A phenylalanine in a loop of the target lay among leucines and isoleucines, in an oily patch that extended onto a neighbouring helix and strand. The target was the BRCT domain of DNA ligase from Mycoplasma pneumoniae, and the binder was a nanobody (VHH). Every structure and outcome described here was computed, and none was measured in the laboratory.

Target sequence: DTASIYFQKSFVITGSFPISRDTIKNLLVNKYDCRFTNNVTSKVDFVLAGIKATPRKLEQAKALNIPIINE

Starting nanobody: QVQLVESGGGLVQAGGSLRLSCAASGSTFSRLNMGWYRQAPGKQRELVAAISSGGSTEYADSVKGRFTISRGNAKNTVYLQMNSLSVEDTAVYYCAASSSGSGLPLPLVFLFGYWGQGTQVTVSS

Predicted starting complex, target first:
């Protein structure tokens, strides 16, 4: 898992998913030792965007060239 | 779209076994990643097992050695063999599917995938 592009990366989670945010966080922590914040800053590596993701956070990610993982 | 139908749930005594099936339609099955999640009353939905389109598997620590995920590509079906069941395995079991190409690894590919309605597994002591 240390070879993954996600290893030890920082995420913002926004929007709704079929599983809870706590479950998503636990999976990412267990697999890649990831970190999570509520705010999109230059220190964020990825934005994980579900249904009805916050438009402001998506625009902030685009402005900072932070990859958005979505459908 | 992909449709998923779970079967094989029921009531079983502790120490017993069940085999769950999930039939998939509406997409090329050999290109699907498949998985099983479960949700006990009052708890969050959690990963049980996942199998990639290429056959790689992952298991929750709580089920390793007891549960086996497999795929029958000729029958467009994924299976979960559950052995040595205990009361803590009581939950609704959900089948999930996701096509390859999302960039997310197992089991996270299912965040943007398809989910079945669930099948109840109840383990009595």
């Amino acid at each position: 898992d240390t070879a993954s592009i996600y290893f030890q990366k920082s995420f913002v989670i926004t929007g709704s998913f079929p599983i809870s945010r706590d479950t998503i966080k636990n999976l990412l922590v267990n697999k890649y030792d990831c970190r999570f914040t509520n705010n999109v800053t230059s220190k964020v590596d990825f934005v994980l965007a579900g249904i009805k993701a916050t438009p402001r956070k998506l625009e902030q990610a685009k402005a900072l060239n932070i990859p958005i993982i979505n459908e | 779209q992909v449709q998923l139908v779970e079967s094989g749930g029921g009531l079983v005594q502790a120490g017993g076994s069940l085999r769950l099936s999930c039939a998939a339609s509406g997409s090329t099955f050999s290109r699907l990643n498949m998985g099983w999640y479960r949700q006990a009353p009052g708890k969050q939905r959690e990963l049980v097992a996942a199998i990639s389109s290429g056959g790689s598997t992952e298991y929750a620590d709580s089920v390793k050695g007891r549960f086996t995920i497999s795929r029958g590509n000729a029958k467009n079906t994924v299976y979960l063999q559950m052995n040595s069941l205990s009361v803590e395995d009581t939950a609704v079991y959900y089948c999930a599917a996701s096509s390859s190409g999302s960039g997310l690894p197992l089991p996270l590919v299912f965040l943007f995938g398809y989910w079945g309605q669930g099948t109840q597994v109840t383990v009595s002591s």

Residues were numbered sequentially along each chain, without an antibody numbering scheme. The nanobody's third binding loop, CDR3, supplied most of the starting interface. Its Leu111 and Phe112 met the target's phenylalanine, Phe17, while Pro105, Pro107 and Leu108 lay along the target's helix. From the framework, Tyr37, Gln44, Arg45 and Trp115 touched the target between Pro18 and Ser20. Each mutant was compared with the baseline, meaning the best design up to that point.

E58K, in the binder's CDR2, lowered the predicted affinity. Glu58 had formed a salt bridge with the target's Lys31, and with lysine there the model could not place the nanobody with confidence. The substitution set two positive charges near each other, so an attraction had probably become a repulsion.

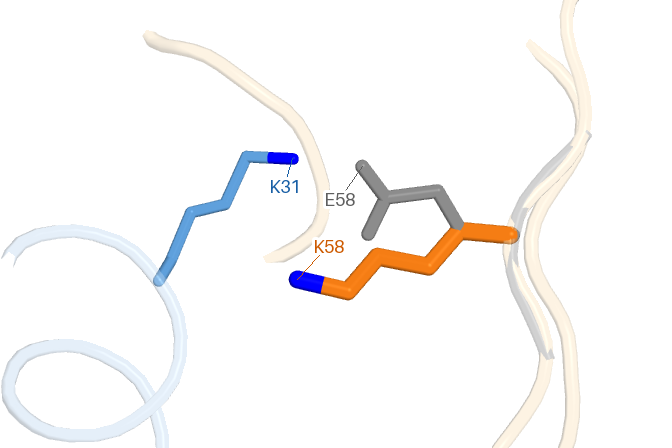
E58K is laid onto the baseline pose, with the old side chain in gray, the new one in orange and the target's Lys31 in blue. In every panel, a dashed line is a polar contact in that particular model; the text goes by what most predictions agree on, which may be fewer bonds.

R31L, in CDR1, left computed binding about the same. Neither the binder's Arg31 nor the leucine held a steady contact with the target. A hydrophobic side chain generally helps when it has a surface to bury itself against, and this one apparently had none. The substitution was not kept.

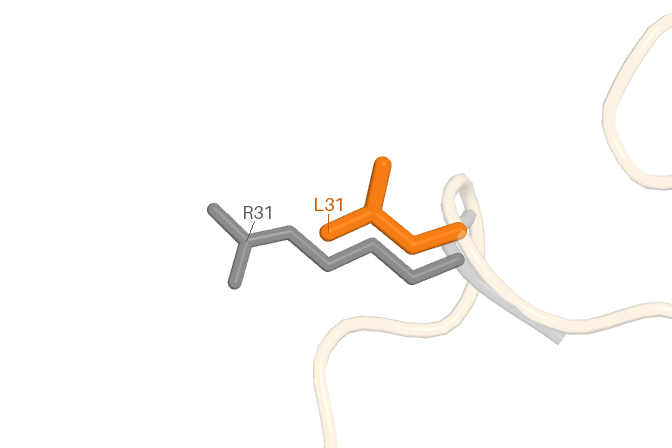
R31L is shown with no target residue near enough to draw.

With F112M, in CDR3, predicted binding was weaker. The Phe112 ring had rested against the target's Phe17, Leu48, Ile69, Asn70 and Glu71, whereas the mutant had no reliable placement. Methionine is hydrophobic too, but its flexible chain probably could not replace the broad, rigid face of a ring.

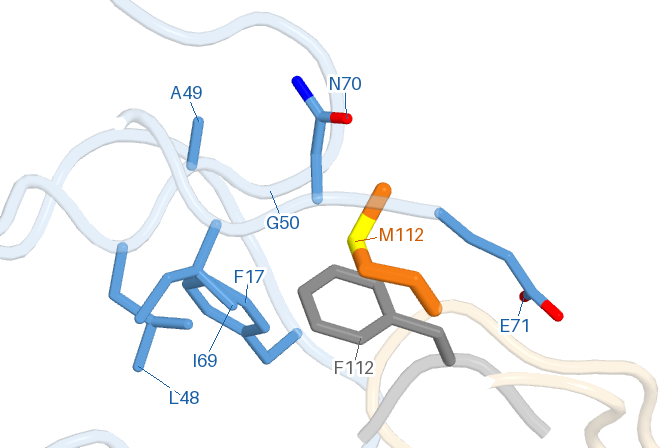
F112M is shown among the target's Phe17, Leu48, Ile69, Asn70 and Glu71.

F112I was also disfavored by the calculation. The ring's contacts around the target's Phe17 and Leu48 gave way to an uncertain pose. Isoleucine is shorter than phenylalanine and branches close to the backbone. Together with the methionine result, this suggested that the site needed a particular shape as well as an oily surface.

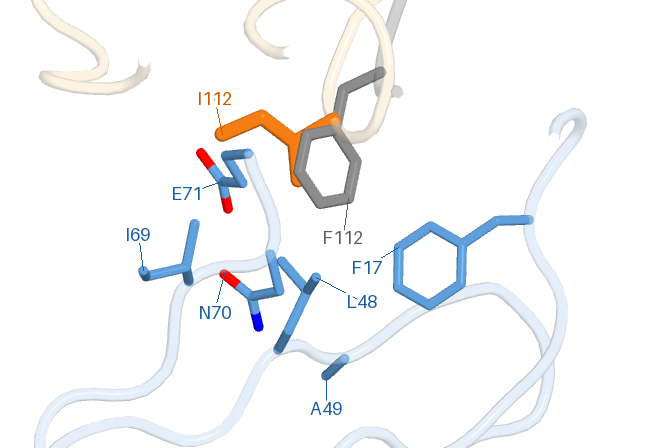
F112I appears with the target's Phe17, Leu48, Ala49 and Ile69 to Glu71.

P105W made no appreciable difference to predicted affinity. In CDR3, Pro105 had lain against the target's Lys31 and Tyr32, and tryptophan kept those partners while also reaching Leu27. The added contact may have been offset by the loss of proline's backbone rigidity. Touching more of the target was not enough, and the baseline stayed as it was.

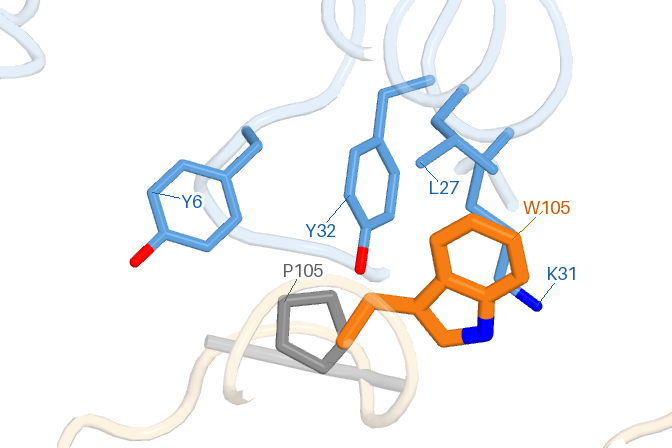
P105W is shown beside the target's Tyr6, Leu27, Lys31 and Tyr32.

The P107A mutant was about as likely to bind as the baseline, by the model. Alanine touched the target's Leu27 just as proline had, although the binder's nearby Pro105 lost its contact with the target's Lys31. The proline ring therefore seemed dispensable at this CDR3 position, but another small side chain offered no advantage and was not carried forward.

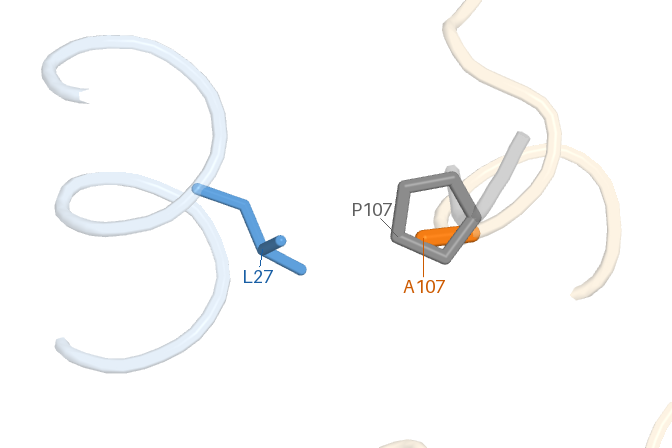
P107A is shown next to the target's Leu27.

Computed binding went down with F112E. Where the aromatic ring had met the target's Phe17, Leu48 and Ile69, glutamate yielded no dependable arrangement. Burying a charge among such side chains means stripping away its water with little in return, and the target's Glu71 may have added repulsion.

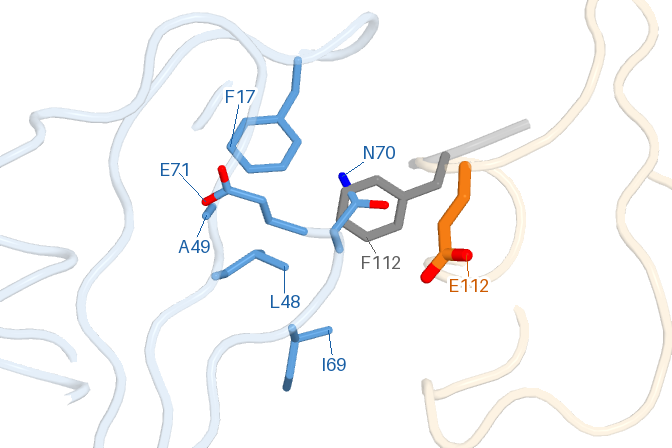
F112E is drawn with the target's Phe17, Leu48, Ile69, Asn70 and Glu71.

R31G left predicted binding essentially unchanged and was not adopted. Like the arginine, glycine made no lasting contact with the target. Since a charged, an oily and an absent side chain all fared alike, this CDR1 position appeared to contribute little to the interface.

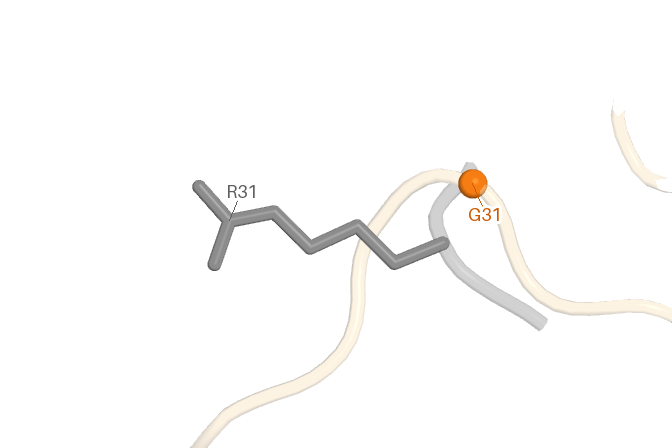
R31G is shown without target residues, none being close enough.

Predicted affinity fell with L108V. The binder's Leu108, in CDR3, had leaned on Leu27 and Leu28 of the target's helix, and the valine mutant could not be positioned reliably. Valine is one carbon shorter and branches earlier, so it may have failed to reach those leucines or may have strained the loop.

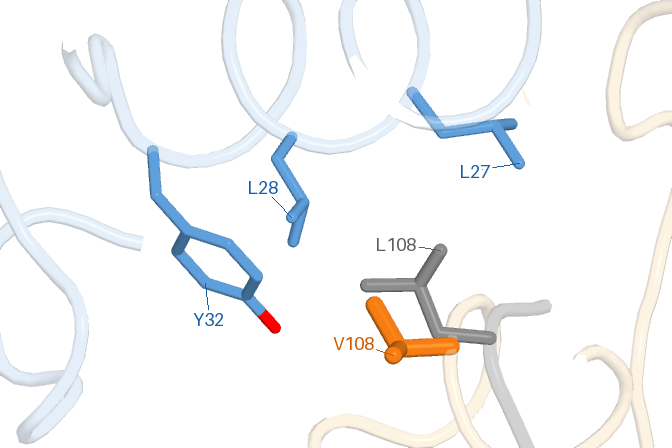
L108V is shown facing the target's Leu27, Leu28 and Tyr32.

F110W made the nanobody less likely to bind, by the model. Phe110 had no steady contact with the target despite its place in CDR3, yet tryptophan left the whole pose in doubt. Direct contacts did not explain this. The larger ring might have disturbed the way the loop folded against the nanobody.

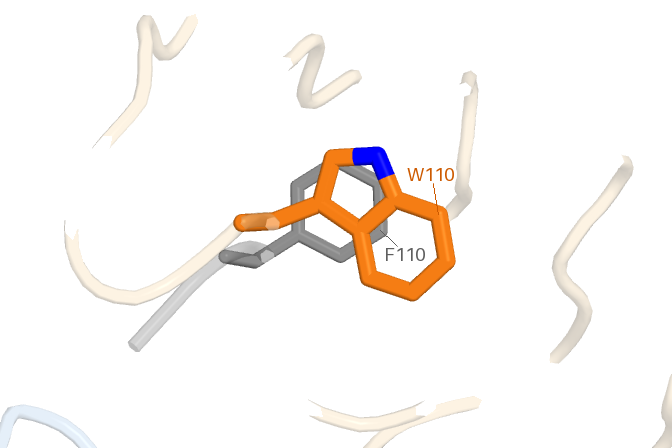
F110W is shown with no target residue within drawing distance.

With P107L, predicted affinity rose sharply, and the mutant became the new baseline. Pro107 had touched only the target's Leu27, whereas leucine reached Leu27, Leu28 and Lys31. Leucine suits such a surface because it can nestle against other leucines and along the hydrocarbon stem of a lysine. Alanine had changed little here, so the gain probably came from the longer side chain more than from removing proline.

The nanobody also shifted on the target. Its Tyr37 moved from the target's Ile19 to Leu27, its Gln44 traded a hydrogen bond with Ser20 for contact with Asn26, and its Arg45 gained Thr23. The binder's Leu104 meanwhile left the target's Tyr6. A single loop substitution had thus brought the framework against the helix, which may have contributed to the gain.

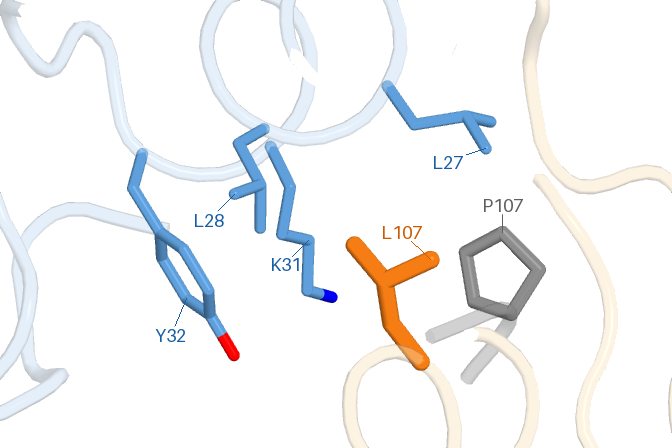
P107L is shown with the target's Leu27, Leu28, Lys31 and Tyr32.

G103A, made on the baseline that now carried Leu107, weakened predicted binding greatly. Gly103 in CDR3 had no steady partner on the target, and alanine merely grazed the target's Tyr6, which hardly accounted for the loss. Glycine can adopt backbone angles that other residues resist, and the loop may have needed that freedom.

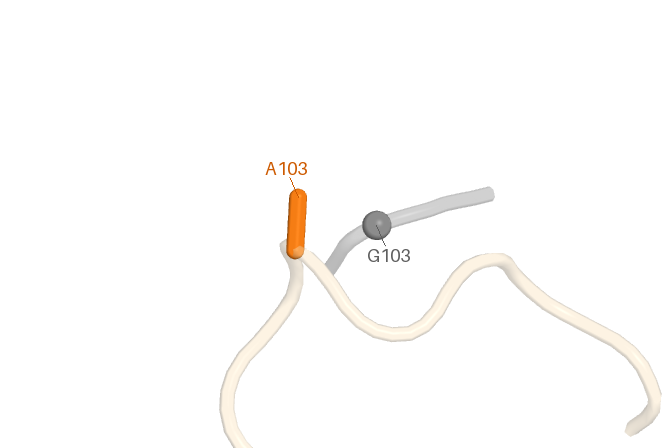
G103A is shown with no target residue close enough to include.

L106A was strongly disfavored by the calculation. Neither leucine nor alanine at this CDR3 position touched the target consistently, so the contacts gave no explanation. One possibility was that Leu106 supported the loop from within and held its neighbours in position.

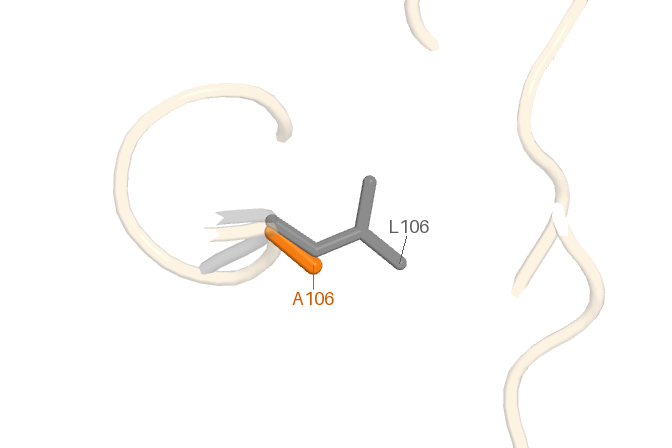
L106A appears alone, as no target residue lies near enough.

F112R sent computed binding far down. Phe112 had kept its contacts with the target's Phe17, Leu48 and Ile69 to Glu71 through the shift in pose, but the arginine mutant had no trustworthy placement. Although arginine could in principle pair with Glu71, its charge was probably a poor match for the hydrophobic part of this site.

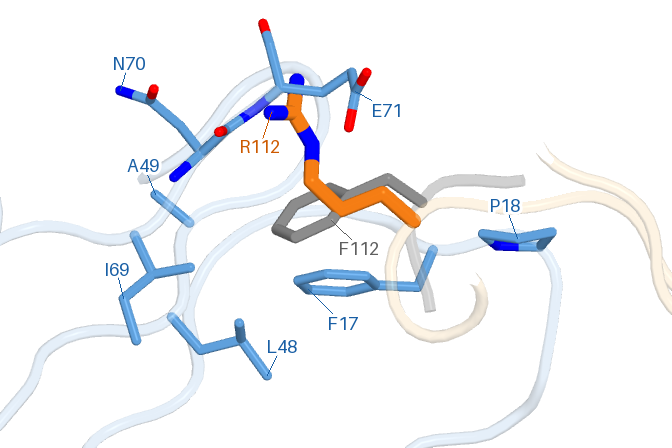
F112R is laid onto the baseline pose near the target's Phe17, Pro18, Leu48, Ile69 and Glu71.

Predicted affinity also fell steeply with F112N. The packing against the target's Phe17, Leu48 and Ile69 was replaced by an unsettled pose. Asparagine is small, polar and neutral, so charge alone could not explain the losses at this position. What every replacement lacked was the aromatic ring.

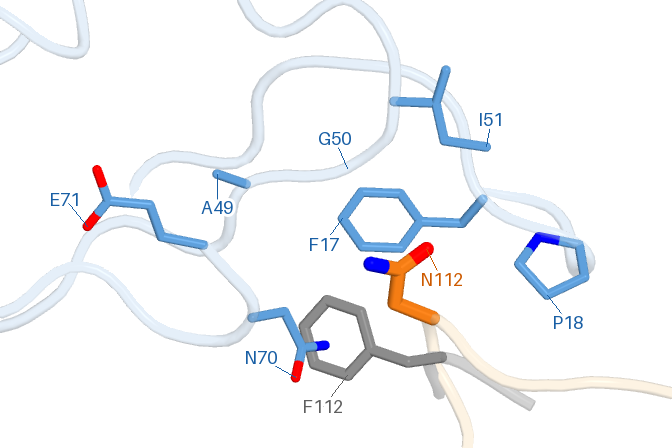
F112N is shown with the target's Phe17, Pro18, Ala49 to Ile51, Asn70 and Glu71.

The G113Y mutant was much less likely to bind, by the model. Gly113 in CDR3 had only brushed the target's Pro18, and with tyrosine no convincing complex emerged. A bulky ring directly after Phe112 may have crowded the target's loop or bent the backbone that presented Phe112.

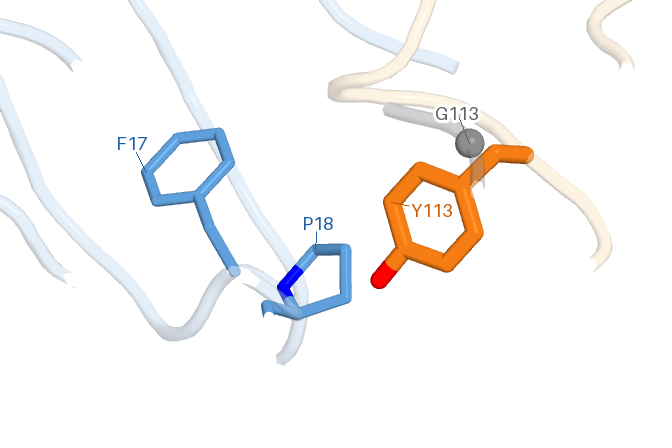
G113Y is shown beside the target's Phe17 and Pro18.

V109A strengthened predicted binding and joined P107L in the baseline. Neither valine nor alanine at this CDR3 position had a steady target contact, and elsewhere the binder's Trp115 lost a contact with the target's Leu27. The contacts therefore did not explain the improvement. A smaller, unbranched side chain may have let the loop settle more easily.

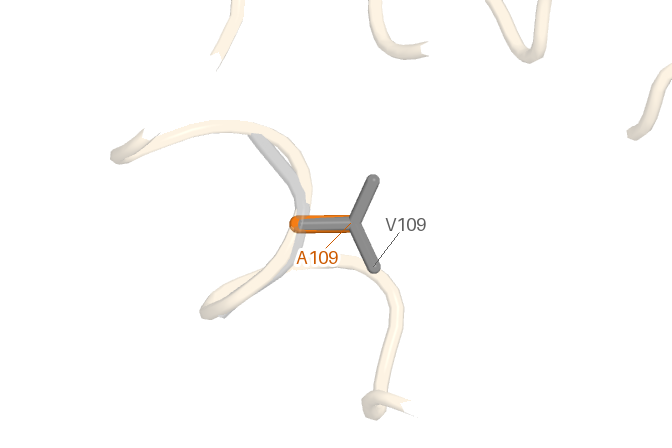
V109A is shown with no target residue near enough to appear.

F112R, tried on the baseline containing Ala109, again caused a large drop in predicted affinity. Phenylalanine had still been seated against the target's Phe17, Leu48 and Ile69 to Glu71, and arginine once more left the placement uncertain. The change at position 109 had evidently not relaxed the preference for the ring.

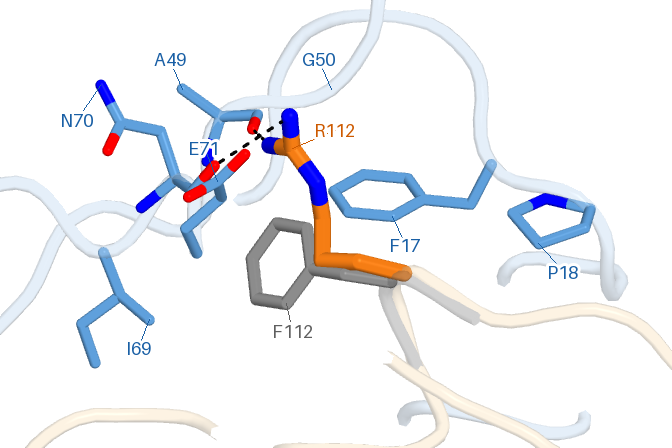
F112R is shown among the target's Phe17, Pro18, Ala49, Gly50 and Ile69 to Glu71.

The best design overall carried P107L and V109A. Its predicted binding was far stronger than that of the starting nanobody, and its interface was modelled with confidence.

Final nanobody: QVQLVESGGGLVQAGGSLRLSCAASGSTFSRLNMGWYRQAPGKQRELVAAISSGGSTEYADSVKGRFTISRGNAKNTVYLQMNSLSVEDTAVYYCAASSSGSGLPLLLAFLFGYWGQGTQVTVSS

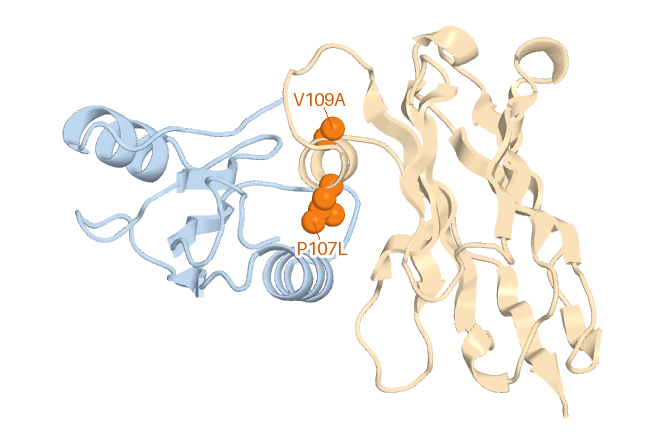
The whole final complex is shown with the target in pale blue, the binder in pale orange and the side chains from P107L and V109A as orange spheres.

Taken together, the predictions favored a binder with hydrophobic anchors on both the target's Phe17 patch and its helix. Binder position 112 called for phenylalanine against the target's Phe17, Leu48 and Ile69 to Glu71, and position 107 did best with a leucine long enough to reach Leu27, Leu28 and Lys31. Around these anchors in the final complex, the binder's Leu111 met the target's Ile24 and Leu28, Pro105 and Leu108 met Tyr6, and Leu104 met Ile69. The framework's Tyr37, Gln44 and Arg45 lined the helix, while its Trp115 covered the target's Pro18 and Ile19.

The calculation also favored particular CDR3 residues that made little or no contact, probably for the sake of loop shape: glycine at 103 and 113, leucine at 106, alanine at 109 and phenylalanine at 110. The changes to avoid, by the model, were aliphatic, polar or charged replacements for Phe112, shorter side chains at 106 or 108, added bulk at 103, 110 or 113, and a positive charge at 58, which had faced the target's Lys31 in the starting pose.